The target is a SnoaL-like domain-containing protein from Hymenobacter.

Target sequence: MNTPTALLAPVSPPSSDPLAQTARRVFQHLLLGFQTADLAAVLACFTEDATIEYPYAPQIGSATRLDGKPAIGQYLQHALQGMPTLIFSQLHFAHDVAQGIHWAEVHCEAPVPGTDRTYRQDYVMRFELRGEQIRHHREYWNQLAAREAFGGPEEARQLFTPTAPTL

Starting nanobody, numbered sequentially along its chain: QVQLQESGGGLVQAGGSLRLSCAASGSISRIYFAGWYRQAPGKLRELVAAILSSDRIFYADSVKGRFTISRDNAKNTVYLQMNSLKAEDTAVYYCNAAIQEGKKGERYWGQGTQVTVSS

Co-folded model of the target and the binder:
Amino acid sequence: MNTPTALLAPVSPPSSDPLAQTARRVFQHLLLGFQTADLAAVLACFTEDATIEYPYAPQIGSATRLDGKPAIGQYLQHALQGMPTLIFSQLHFAHDVAQGIHWAEVHCEAPVPGTDRTYRQDYVMRFELRGEQIRHHREYWNQLAAREAFGGPEEARQLFTPTAPTL
Amino acid sequence: QVQLQESGGGLVQAGGSLRLSCAASGSISRIYFAGWYRQAPGKLRELVAAILSSDRIFYADSVKGRFTISRDNAKNTVYLQMNSLKAEDTAVYYCNAAIQEGKKGERYWGQGTQVTVSS
Repeated sequence: MNTPTALLAPVSPPSSDPLAQTARRVFQHLLLGFQTADLAAVLACFTEDATIEYPYAPQIGSATRLDGKPAIGQYLQHALQGMPTLIFSQLHFAHDVAQGIHWAEVHCEAPVPGTDRTYRQDYVMRFELRGEQIRHHREYWNQLAAREAFGGPEEARQLFTPTAPTL
Repeated sequence: QVQLQESGGGLVQAGGSLRLSCAASGSISRIYFAGWYRQAPGKLRELVAAILSSDRIFYADSVKGRFTISRDNAKNTVYLQMNSLKAEDTAVYYCNAAIQEGKKGERYWGQGTQVTVSS
């Protein structure tokens, strides 16, 4: 029997470590959940007391931390309504199995609702498991890519122009 | 509400062709994502092909060169032309679209259409 073709195959070499193998499988199911817009499948990847952090979100005043699966569910339900599909590629893993810390890099493309633009992002994610679920997830993403896709190129340029906008 | 209706599935011999259609009806302002997914028994649902924008199309590696996705905006219909079919293509095929209804965008699934490729 062949391995499931629905899971995004990493470009990283296989690991013989059982903890790394588990981390890879859990993360691949998370990506599939997002790719199929299946909120229940996404939430099943997290423990009930899981946390998510977004360290770069504070630059725009957004929430930087979600505590518990109910808060994660509410946030992701809203996000998935606004971003119907995330298409992932170029999945790379790095593992510190002694500390139980796993890293992933993954490219993402998604149509931007109401436009003909495509959001393009390269994520770096750090996660820790309990059993076969994510206990702690930390996600880094490029805010300029998000602003360019959802606010347009002019809004992105204005953020980085030394002459701040005059209102 | 928006409804998606798939058609075109069936039984076909290996090497044959099928054309799937997915027609969207209801209060449709814009379709800004359309895709075909498939799910074989005992396997996970996978994305096969998608139209992400007017000039961005995705194909899974397993179908590149054999399958072609297209759409007819006047009919709110998306098509999947499947050529050189293999036994491994046997699955239920699901249409999925992200559709703007007035001021809201929602994601919809069809009920699925069976494709069976015999050798």

Every structure and binding outcome described here comes from computation, not from experimental measurement.

The first mutant has leucine in place of Arg30, in the binder's CDR1 loop. The starting design has no reliable placement on the target, so the arginine has no assignable partner. Following this edit, the complex is predicted to be less stable. The mutant is also unplaced, and the starting design stays.

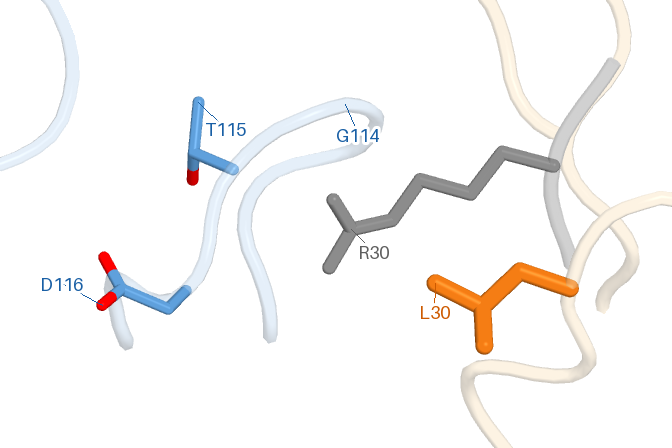
Leucine in place of binder Arg30 is shown with target Gly114, Thr115 and Asp116, the old side chain in gray, the new in orange and the target residues in blue. The close-ups each come from a single predicted structure, whose polar contacts are dashed; only those that persist from model to model count as bonds in the text.

The next mutant has valine in place of Tyr32 in CDR1 and arginine in place of Gln100 in CDR3, neither with established contacts. Predicted binding suffers. No dependable pose emerges to explain why, and both edits are dropped.

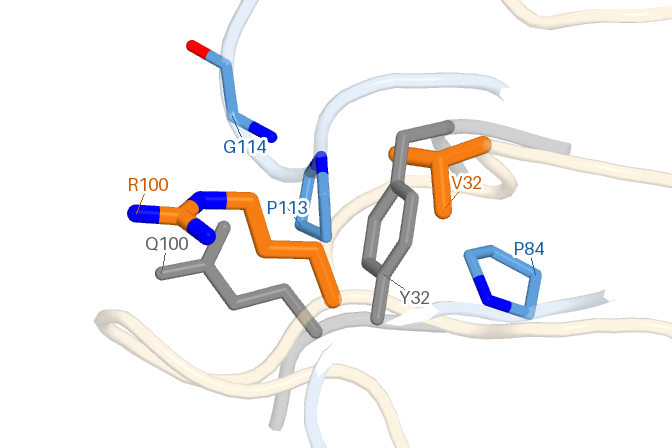
Valine in place of Tyr32 and arginine in place of Gln100 appear with target Pro84, Pro113 and Gly114.

Tyrosine in place of Phe58 in CDR2 comes with proline in place of Arg107 in CDR3, again without known partners. Applied to the starting design, the pair disfavors computed binding. The pose remains uncertain, and neither edit can be singled out.

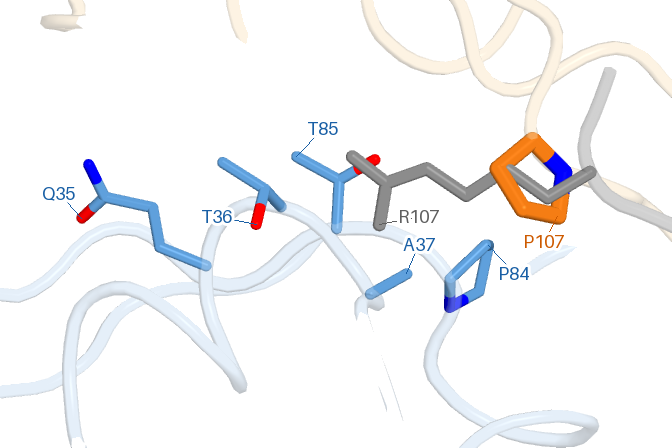
Proline in place of Arg107 appears with target Gln35, Thr36, Ala37, Pro84 and Thr85.

Within CDR2, whose contacts are still undefined, a mutant has alanine in place of Leu52 and histidine in place of Ser54. Carrying these edits, the binder forms a weaker modelled interaction than the starting design. Its position stays unresolved, leaving no structural explanation.

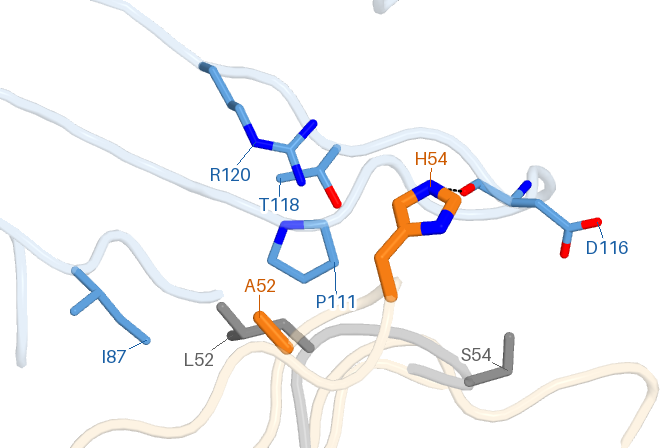
Alanine in place of Leu52 and histidine in place of Ser54 appear with target Ile87, Pro111, Asp116, Thr118 and Arg120.

Another mutant has only isoleucine in place of Phe58, whose contacts in the starting design are unknown. Following this edit, the predicted complex is far more stable. The binder now has a defined pose, with its Ile58 resting against target Ile87. A compact, branched side chain may fit this hydrophobic spot better than an aromatic ring does. This becomes the best design so far.

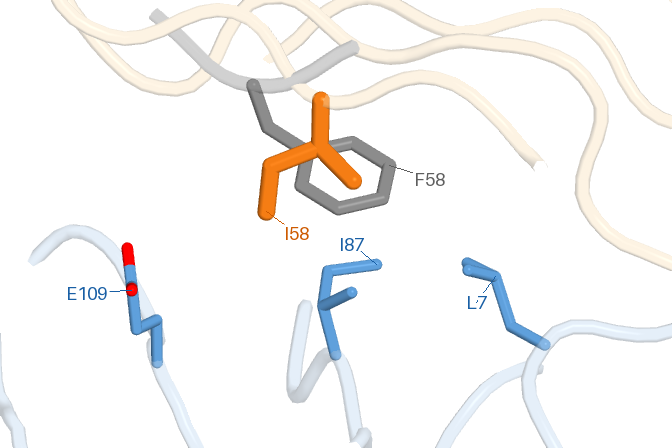
Isoleucine in place of Phe58 appears with target Leu7, Ile87 and Glu109.

On that background comes serine in place of Leu52, a CDR2 residue that lies against target Pro111. Computed binding suffers greatly, and the binder can no longer be placed reliably. A small, polar side chain probably cannot cover the nonpolar proline ring as leucine does. Leu52 stays.

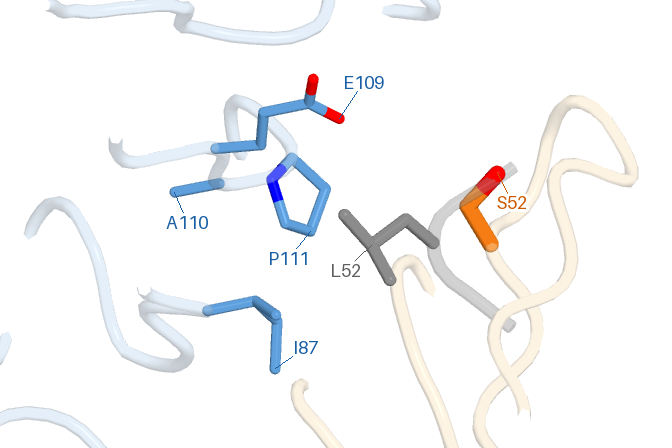
Serine in place of Leu52 appears with target Ile87, Glu109, Ala110 and Pro111.

The next mutant combines threonine in place of Tyr32 with leucine in place of Tyr59 in CDR2. Binder Tyr32 packs against target Pro111 and Pro113, while Tyr59 only grazes target Leu7. Applied to the best design so far, the edits strongly disfavor predicted binding.

Thr32 merely brushes target Thr85 and Pro111, and Leu59 has no lasting partner. In CDR3, Gln100 moves from target Gly114 to Pro113, Arg107 moves from target Thr85 to Ala37, and Lys104 loses its hydrogen bond to target Gln81. Removing an aromatic ring from the prolines is a plausible cause, though the two edits are not tested separately.

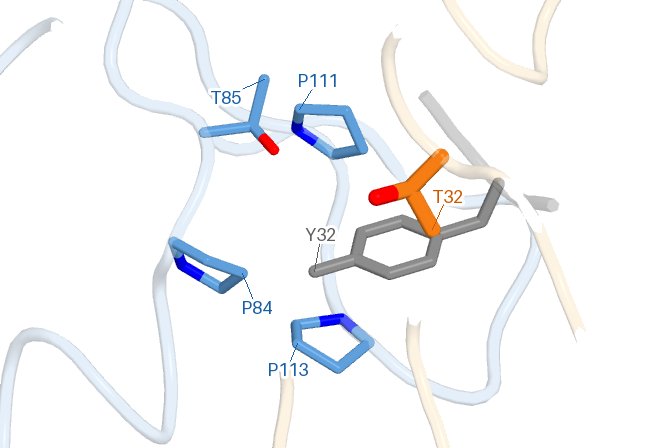
Threonine in place of Tyr32 appears with target Pro84, Thr85, Pro111 and Pro113.

Aspartate in place of Arg30 is paired with isoleucine in place of Lys103 in CDR3. The arginine forms a salt bridge with target Asp116, and the lysine just reaches target Pro113. Carrying both edits, the binder is expected to interact far more weakly than the best design so far. Neither new residue holds a contact, and the pose shifts so that binder Ser54 hydrogen-bonds to target Asp116. Repulsion between the aspartates may contribute, but so may losing the lysine.

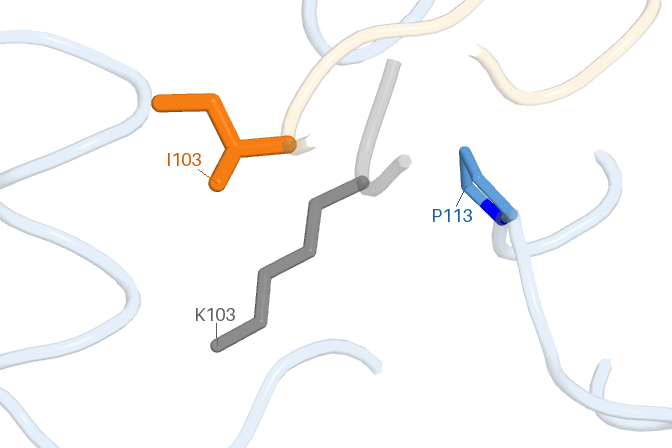
Isoleucine in place of Lys103 appears with target Pro113.

Back in CDR2, a mutant has phenylalanine in place of Leu52, the partner of target Pro111. Following this edit, the modelled complex is more stable. Phe52 keeps that contact and spreads across target Ile87, Glu109, Ala110 and Thr118, while the binder's framework Glu46 gains contact with target Leu7. The order of serine, leucine and phenylalanine suggests that this strand surface rewards broad nonpolar coverage. Phe52 is carried forward with Ile58.

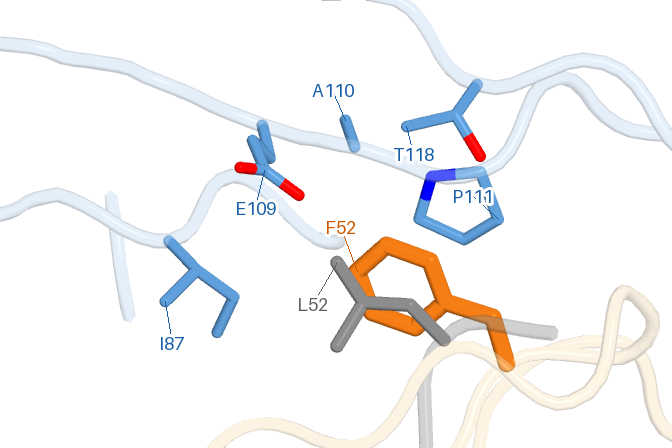
Phenylalanine in place of Leu52 appears with target Ile87, Glu109, Ala110, Pro111 and Thr118.

In CDR3, the next edit is asparagine in place of Gly105, which lightly touches target Gln81, Pro84 and Pro113. Predicted binding suffers. Asn105 only skims target Pro113, and binder Gln100 loses its packing against target Gly114. New hydrogen bonds, from binder Arg30 to the backbone of target Thr115 and from binder Ser54 to target Thr118, apparently do not compensate. In this pose the added amide seems to find no polar partner, and the edit is set aside.

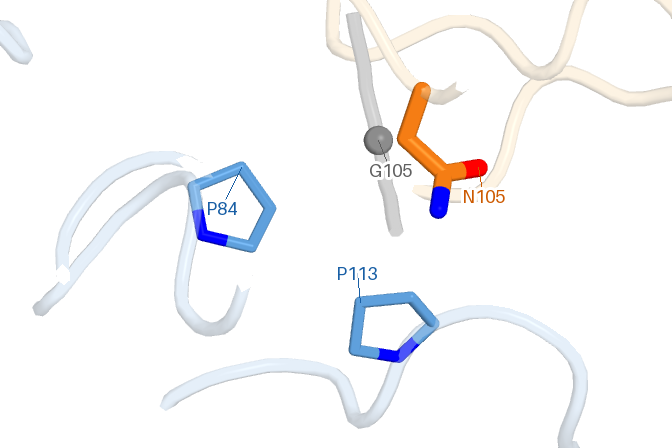
Asparagine in place of Gly105 appears with target Pro84 and Pro113.

Another mutant has threonine in place of Ile57, a CDR2 residue with no persistent target contact. Applied to the best design so far, it disfavors computed binding. Thr57 also has no partner, but binder Phe52 loses target Ala110 and Thr118, and binder Glu46 loses target Leu7. The isoleucine, which is retained, may help indirectly by supporting the shape of the loop.

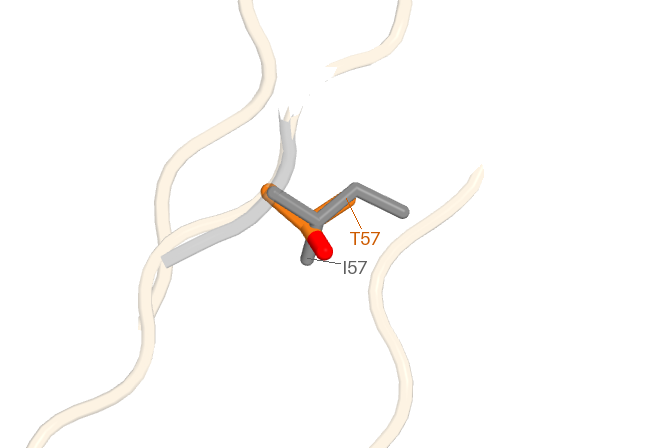
Threonine in place of Ile57 is shown, with no target residue near enough to draw.

Next comes histidine in place of Arg30, the salt-bridge partner of target Asp116. Carrying this edit, the binder forms a predicted interaction that roughly matches that of the best design so far. His30 makes no lasting contact, and binder Glu46 again leaves target Leu7. The salt bridge thus seems to contribute little, perhaps because water competes for both charges. The edit is not adopted.

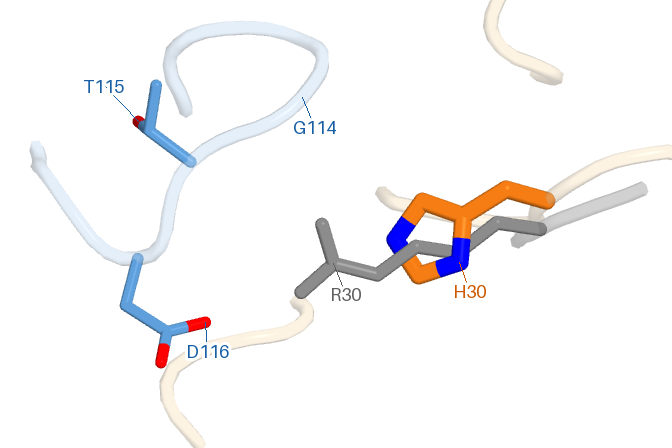
Histidine in place of Arg30 appears with target Gly114, Thr115 and Asp116.

A further mutant has phenylalanine in place of Arg56 in CDR2. This arginine forms a salt bridge with target Glu109 and sits near the like charge of target Arg120. Following the edit, the computed complex is much less stable and has no dependable pose. Any relief from repulsion appears to be outweighed by the lost salt bridge or by a poorly fitting ring.

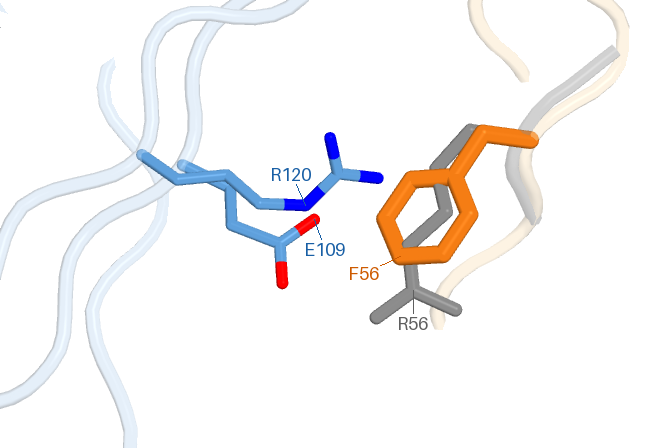
Phenylalanine in place of Arg56 is laid onto the earlier design's pose, with target Glu109 and Arg120.

Glycine in place of Arg56 removes the side chain that pairs with target Glu109. Predicted binding suffers severely, and the placement is again uncertain. Since both a bulky and a minimal replacement do badly, the missing charge pair is the simplest shared explanation. Arg56 stays.

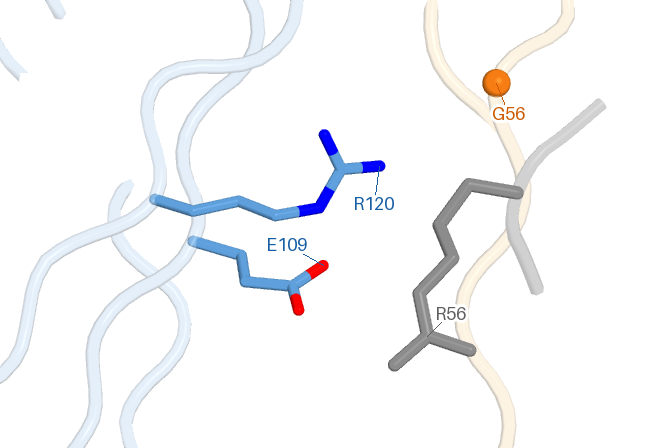
Glycine in place of Arg56 appears with target Glu109 and Arg120.

The next mutant has serine in place of Arg30 and asparagine in place of Gly105. The arginine pairs with target Asp116, while the glycine grazes target Gln81, Pro84 and Pro113. Applied to the best design so far, the combination favors modelled binding.

Ser30 has no regular partner, and the pose shifts. Asn105 now shares a main-chain hydrogen bond with target Gln81, also bonds to the backbone of target Gln81, Gly82 and Met83, and packs against that methionine. Binder Tyr32 gains contact with target Pro84 and a hydrogen bond to the backbone of target Thr85. Framework Tyr37 switches its hydrogen bond from the backbone of target Gln35 to the side chain. Binder Glu46 and Gln100 lose target Leu7 and Gly114, respectively.

Asparagine alone is unfavorable on the same background, so its value depends on position 30. Releasing the salt bridge may let the binder settle where the amide finds partners, although serine is never tested alone. Both edits are carried forward.

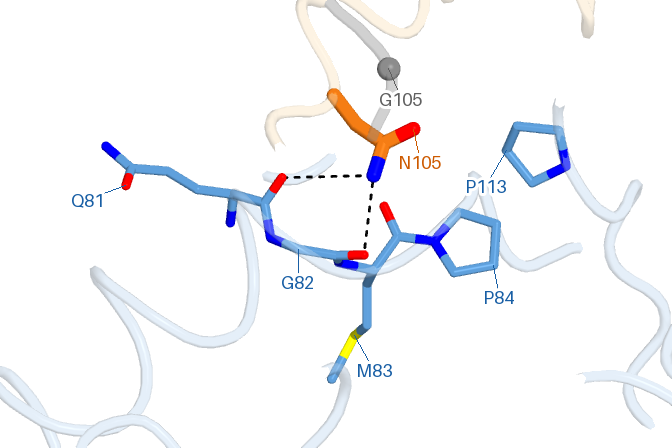
Asparagine in place of Gly105 appears with target Gln81, Gly82, Met83, Pro84 and Pro113.

Valine in place of Phe33 in CDR1 is combined with tyrosine in place of Arg107. The phenylalanine covers target Thr85, Ile87 and Pro111. The arginine rests on target Ala37 and hydrogen-bonds to the backbone of target Leu80 and Met83. Carrying these edits, the binder forms a far weaker predicted interaction than the best design so far.

Val33 retains only target Thr85, and Tyr107 only target Ala37. The pose moves, and binder Phe52 loses target Ile87, Glu109 and Ala110. Reduced nonpolar coverage and lost hydrogen bonds could both be responsible, and neither edit is kept.

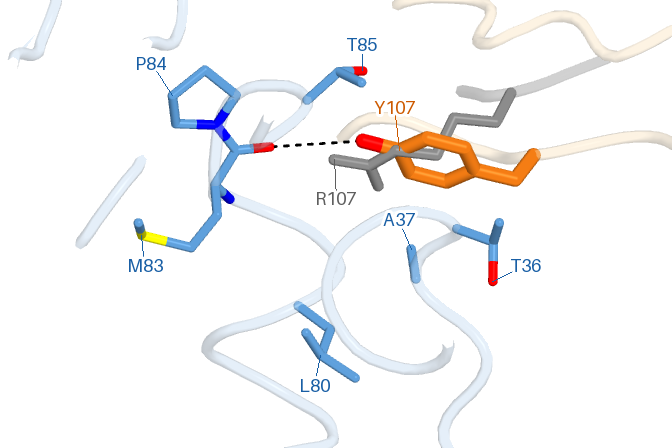
Tyrosine in place of Arg107 appears with target Thr36, Ala37, Leu80, Met83, Pro84 and Thr85.

Another mutant has glycine in place of Lys103, which now brushes target Gln81, Gly82 and Gln158. Following this edit, the complex is predicted to be far less stable. Gly103 still grazes target Gln81 and Gly82. In the framework, Tyr37 loses its hydrogen bond to target Gln35, and Leu44 gains contact with target Pro4. These modest changes hardly explain so large an effect, although glycine may make CDR3 too flexible. Lys103 stays.

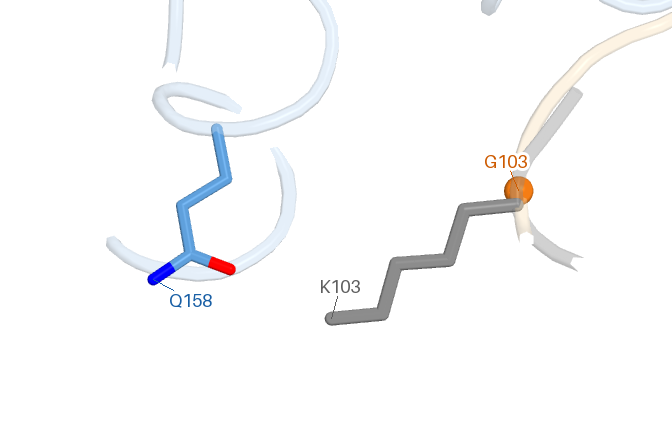
Glycine in place of Lys103 appears with target Gln158.

The best design overall carries Ser30, Phe52, Ile58 and Asn105. It has a confidently modelled interface and is predicted to bind far better than the starting design.

Final sequence: QVQLQESGGGLVQAGGSLRLSCAASGSISSIYFAGWYRQAPGKLRELVAAIFSSDRIIYADSVKGRFTISRDNAKNTVYLQMNSLKAEDTAVYYCNAAIQEGKKNERYWGQGTQVTVSS

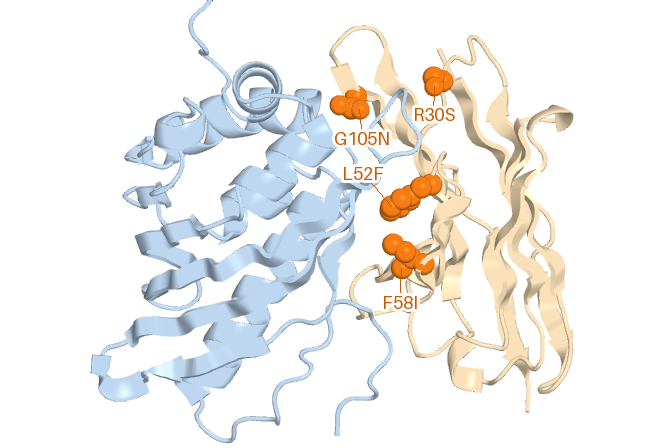
The whole final complex shows the target in pale blue and the binder in pale orange, with side chains that differ from the start as orange spheres.

The predictions favor a binder that covers the target's nonpolar surface around Pro84, Ile87, Pro111 and Pro113, using aromatic rings at binder positions 32, 33 and 52 and isoleucine at 58. Single edits support the choices at 52 and 58, whereas those at 32 and 33 rest on contacts and paired edits. The framework extends the interface, with Tyr37 and Trp109 on target Thr36, Leu44 on target His29 and Leu32, and Leu47 on target Leu7 and Ile87.

Among polar contacts, the predictions favor binder Arg56 facing target Glu109, and hydrogen-bonding side chains, Asn105 and Arg107, along the target backbone from Leu80 to Met83. Asn105 is favored alongside Ser30 but not Arg30, whose salt bridge to target Asp116 appears dispensable. The edits to avoid in the binder are those that shrink the main nonpolar side chains or remove the charge at 56, along with threonine at 57 and glycine at 103, where residues with little direct contact may hold the loops in shape.